Student: The target is a sugar metabolism cluster protein from Halobacteria.

Target sequence: MPARKLFEDDDEFPEGDRWEALAWDVSKSDKFPEGLKYSFQYLGPADEEILRYDNANDAHGVGRHHRHSRGEVEGIEFEGLRSHIQNFLEEVETIHEQEYA

Starting binder: MVKEMIEEYEKIHGKPLGPKQVLINVRVLIIMALVENVGDGGKRKRINEIMREHKKITQAVNQPDYHVIQILKLLREELRRMQ

Tutor: All structures and binding outcomes here are computed predictions, not measurements.

Student: The first round changes V to G at binder position 35. Is that worth pursuing?

Tutor: No, it is predicted to bind far worse. V35, in the binder's first helix, rests against the target's L6, F7 and L81. With glycine, no reliable pose emerges. It probably leaves that hydrophobic patch uncovered and may also loosen the helix.

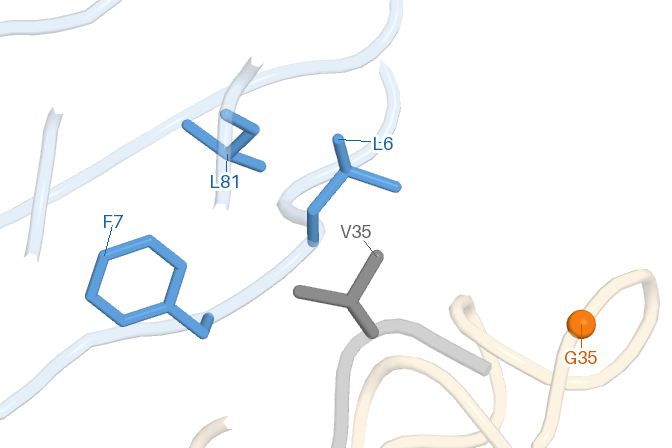
V to G at position 35, overlaid on the earlier pose, with the old side chain gray, the new residue orange and target L6, F7 and L81 blue. Here and below, any dashes link polar atoms that lie close in one sampled model; the description keeps to bonds found in a majority of the models.

Student: Are G to E at position 18, P to I at 19 and T to V at 58 together likely to hurt?

Tutor: No, they are predicted to help, and this becomes the incumbent, the design we build on. Positions 18 and 19 make no stable target contact before or after. In the second helix, V58 now grazes target D11, while binder N62 gains contact with target F13 and P14. Replacing glycine and proline may steady the first helix, but no single substitution can take the credit.

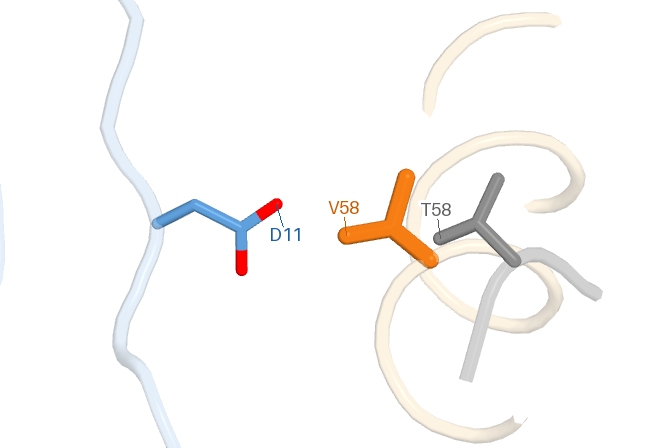
T to V at position 58, with target D11.

Student: Is I to H at position 24 an improvement over the incumbent?

Tutor: No, it is a large predicted step backward. The first-helix isoleucine lies against target L89, E90 and E93. Histidine loses E93, and the binder's K20 and Q21 let go of target E93 and E90. Its polar ring seems to fit poorly and disturb its neighbors.

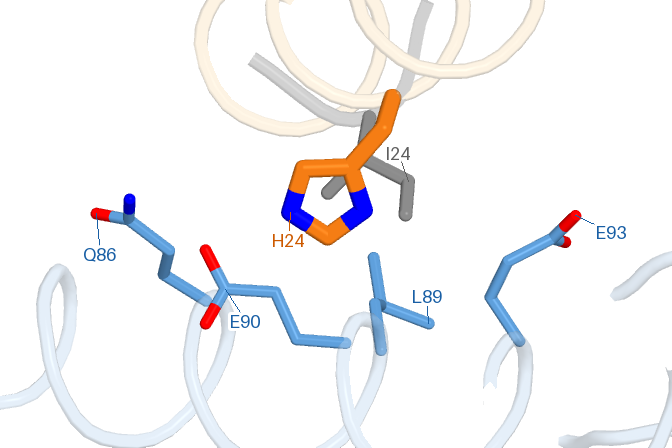
I to H at position 24, with target Q86, L89, E90 and E93.

Student: Does M to I at position 51 weaken the binder?

Tutor: No, predicted binding is about the same, so methionine stays. Either side chain reaches target D9 from the second helix. Small shifts elsewhere, including binder K55 moving its salt bridge from target D9 to D10, apparently balance out.

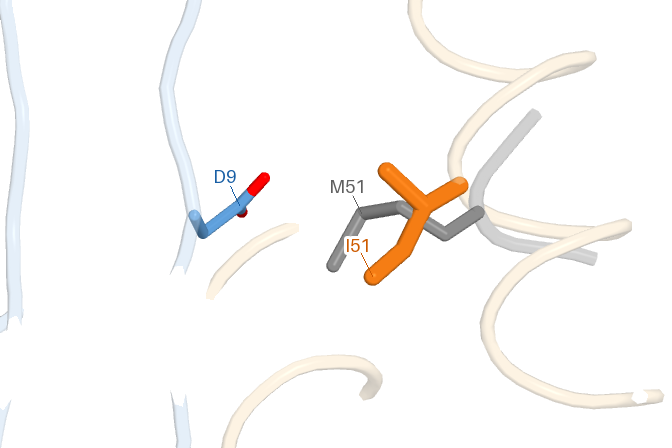
M to I at position 51, with target D9.

Student: Is I to R at position 31 worth pursuing?

Tutor: No, modelled binding is far worse. The first-helix isoleucine touches target F7, D9 and I85. Arginine drops I85 and adds a salt bridge to D9, but the pose shifts and hydrogen bonds to target Q86 and E90 disappear. Accommodating a long, charged side chain probably costs more than the bridge returns.

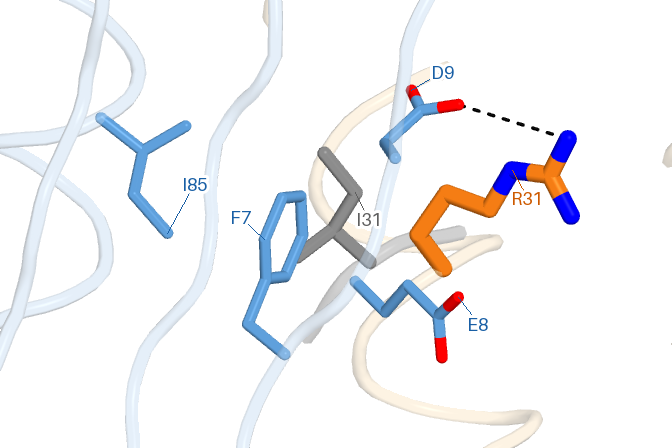
I to R at position 31, with target F7, E8, D9 and I85.

Student: Would V to I at position 22, L to D at 29 and A to L at 33 harm the interaction?

Tutor: No, it is expected to stay level, and none is kept. Of these first-helix sites, only 29 meets the target, where a faint touch on R82 becomes a salt bridge. Such pairs often gain little, since both charges are already comfortable in water.

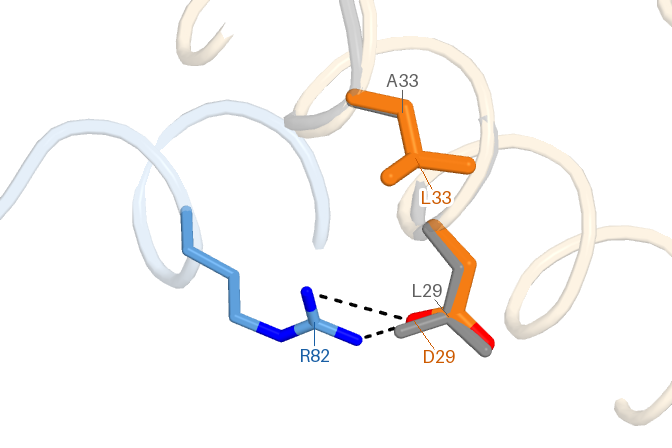
L to D at position 29 and A to L at 33, with target R82.

Student: Does R to K at position 44 improve on the incumbent?

Tutor: No, it is predicted to be on par. Arginine, in the second helix, hydrogen-bonds to the backbone of target L6. Lysine makes no lasting contact, so that bond appears dispensable.

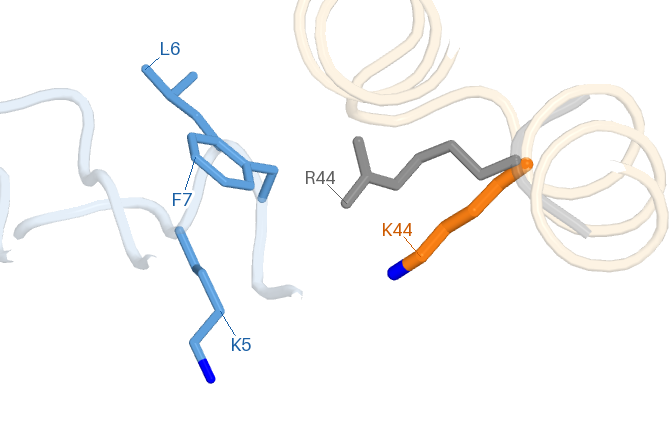
R to K at position 44, with target K5, L6 and F7.

Student: Does I to L at position 24 make a weaker binder?

Tutor: No, computed binding is essentially unchanged. Leucine keeps target L89 and E90 and trades E93 for Q86. Histidine also loses E93, so its penalty more likely reflects shape or polarity than that contact alone.

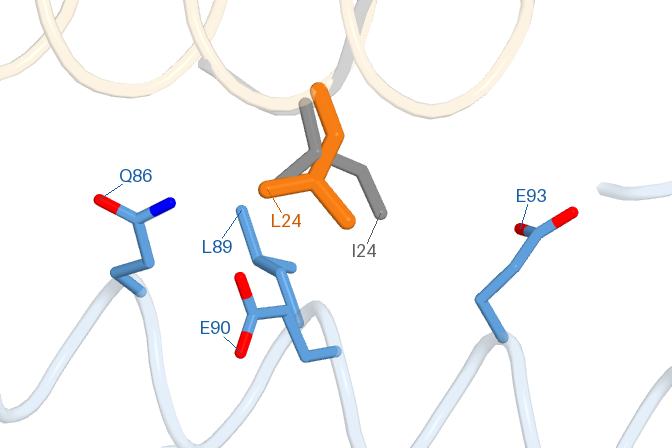
I to L at position 24, with target Q86, L89, E90 and E93.

Student: Is V to A at position 38 worth taking further?

Tutor: Not for binding, which is predicted to hold level. This loop valine touches target R4 and L6, while alanine reaches only R4. The extra bulk seems to add little.

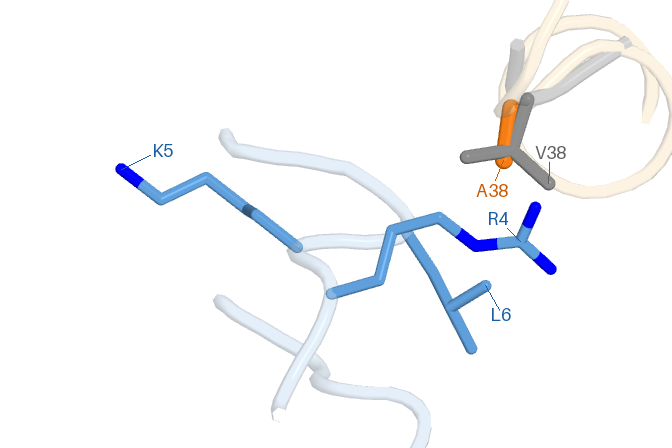
V to A at position 38, with target R4, K5 and L6.

Student: Is L to W at position 29 likely to hurt?

Tutor: No, the modelled interaction stays much the same. Leucine only brushes target R82 and tryptophan finds no steady partner, so there is probably little to lose.

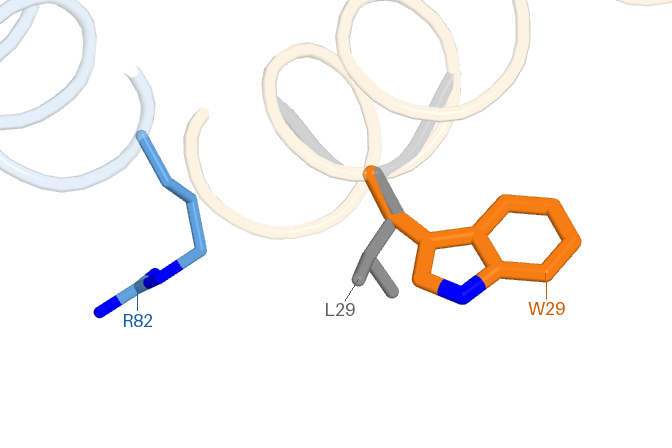
L to W at position 29, with target R82.

Student: Is H to N at position 67 an improvement?

Tutor: Yes, a predicted improvement, and it joins the incumbent. Neither residue at this second-helix site holds a target contact, and binder K20 and N62 lose contacts with target E97 and F13. The contacts don't explain the gain.

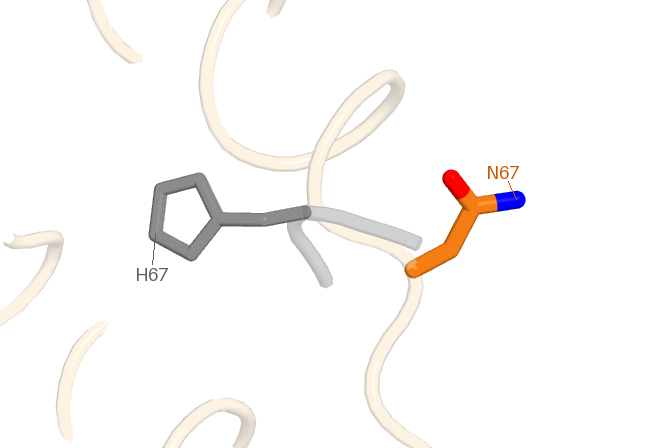
H to N at position 67, with the old binder overlaid on the new pose.

Student: On this new incumbent, does R to K at position 44 weaken binding?

Tutor: No, the prediction is again about the same, and arginine stays. The hydrogen bond to the target's L6 backbone disappears as before, reinforcing the idea that it contributes little.

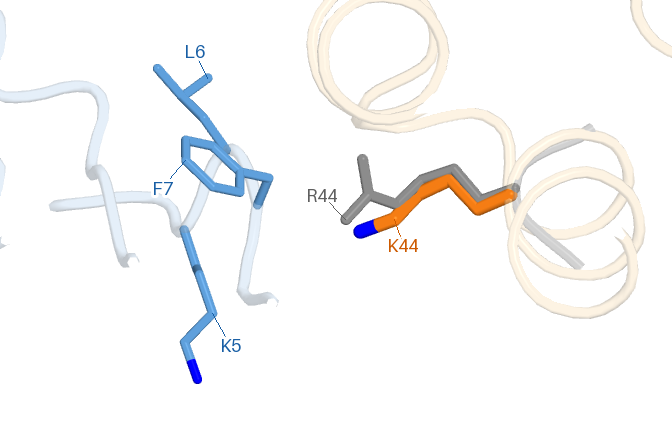
R to K at position 44, with target K5, L6 and F7.

Student: Is I to V at position 31 worth pursuing?

Tutor: Not for binding, which is computed to be similar. Valine keeps target F7 and D9 but falls short of I85. Losing I85 is thus tolerable, which points to charge or length as arginine's problem here.

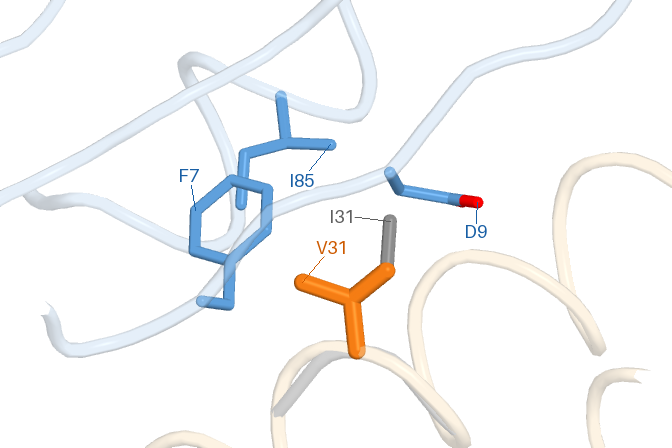
I to V at position 31, with target F7, D9 and I85.

Student: Is K to N at position 20 likely to harm the interaction?

Tutor: Yes, it is predicted to hurt. The first-helix lysine leans on target E93; asparagine does too, and adds a hydrogen bond. A long, positive side chain may suit the acidic stretch around target E93 and E97 better than a short, neutral one.

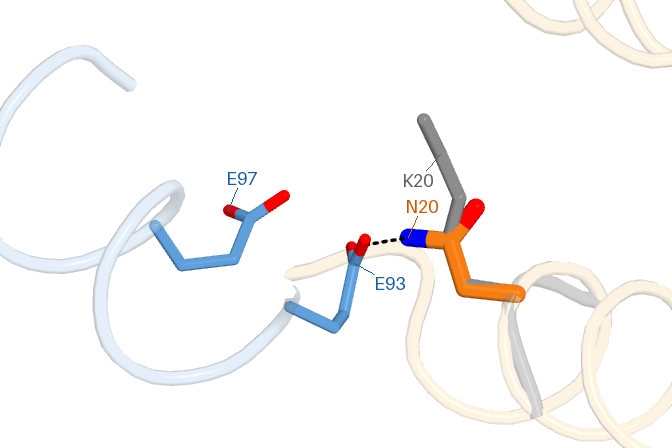
K to N at position 20, with target E93 and E97.

Student: Does P to L at position 16 beat the incumbent?

Tutor: Yes, predicted binding improves, and leucine is carried forward. Neither residue steadily touches the target, but binder H13 gains a hydrogen bond to target E97, binder L17 settles against that same glutamate, and binder R27 reaches target L89. Removing proline may let this part of the first helix sit better.

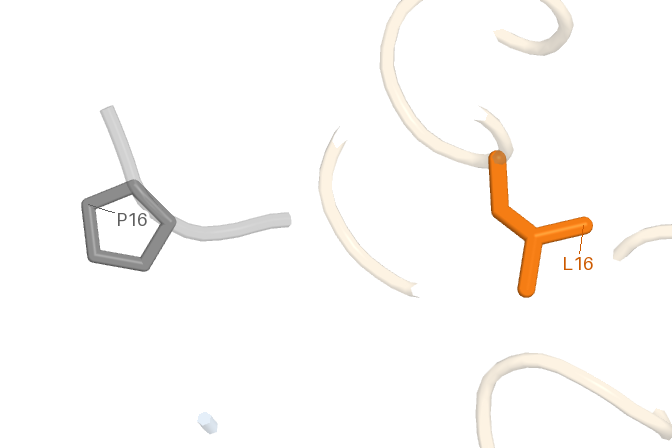
P to L at position 16, with the old binder overlaid on the new pose.

Student: Do H to I at position 13, V to M at 35 and V to T at 58 weaken the binder?

Tutor: Yes, it is predicted to be weaker, so all are dropped. Isoleucine loses the hydrogen bond to target E97. Methionine still meets target L6, F7 and L81, though binder M32 loses L81, and threonine skims target D11 as valine does. The lost bond or crowding could matter, but the effects can't be separated.

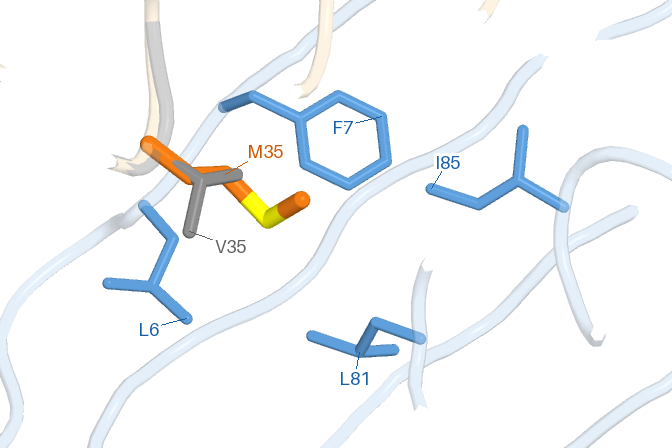
V to M at position 35, with target L6, F7, L81 and I85.

Student: Is I to K at position 69 worth following up?

Tutor: Not for binding, where the prediction hardly moves. This second-helix site exchanges contact with target A101 for salt bridges to E15 and E97 and a hydrogen bond to H96. The cost of shedding water and immobilizing lysine may offset them.

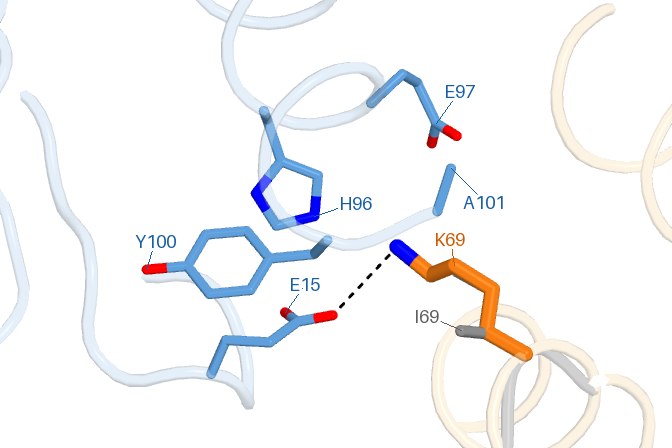
I to K at position 69, with target E15, H96, E97, Y100 and A101.

Student: Would E to K at position 8 hurt?

Tutor: No, binding is expected to stay about level. Neither residue at this first-helix site engages the target. Binder K20 gains a salt bridge to target E97, without evident benefit.

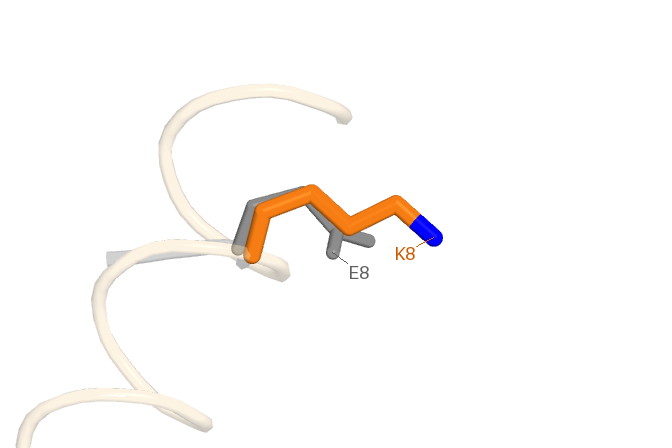
E to K at position 8, with no target residue near enough to draw.

Student: Which design comes out best?

Tutor: The incumbent carrying G to E at position 18, P to I at 19, T to V at 58, H to N at 67 and P to L at 16. It is predicted to bind far better than the start, with a confidently modelled interface.

Final binder: MVKEMIEEYEKIHGKLLEIKQVLINVRVLIIMALVENVGDGGKRKRINEIMREHKKIVQAVNQPDYNVIQILKLLREELRRMQ

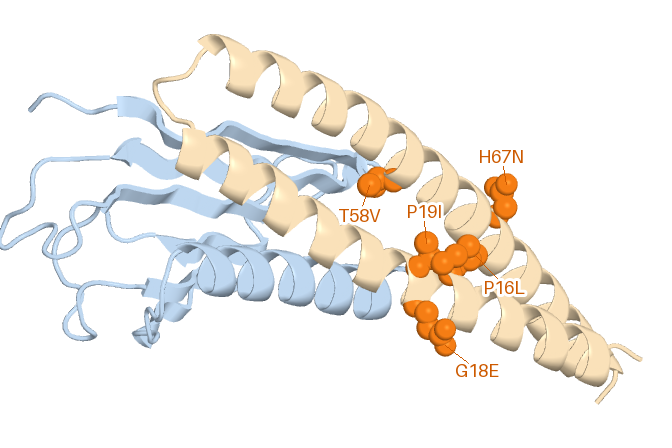
The final complex, with the target pale blue, the binder pale orange and side chains that differ from the start as orange spheres.

Student: What does this target want from a binder?

Tutor: The predictions favor a helix with aliphatic side chains at binder positions 24, 31 and 35, covering target L89, F7, L6 and L81. Isoleucine or leucine serves at 24, isoleucine or valine at 31, and valine at 35. Lysine at 20 suits target E93. Binder Q21 and N25 hydrogen-bond to target E90 and Q86, and binder R27 and K55 pair with target D9, though no round tests those positions.

The predictions disfavor histidine at 24, arginine at 31, glycine at 35 and asparagine at 20, and extra salt bridges alone bring no clear reward. The predicted gains come from sites with little or no direct contact, so keep the hydrophobic face intact and consider the helices that support it, especially where they contain proline.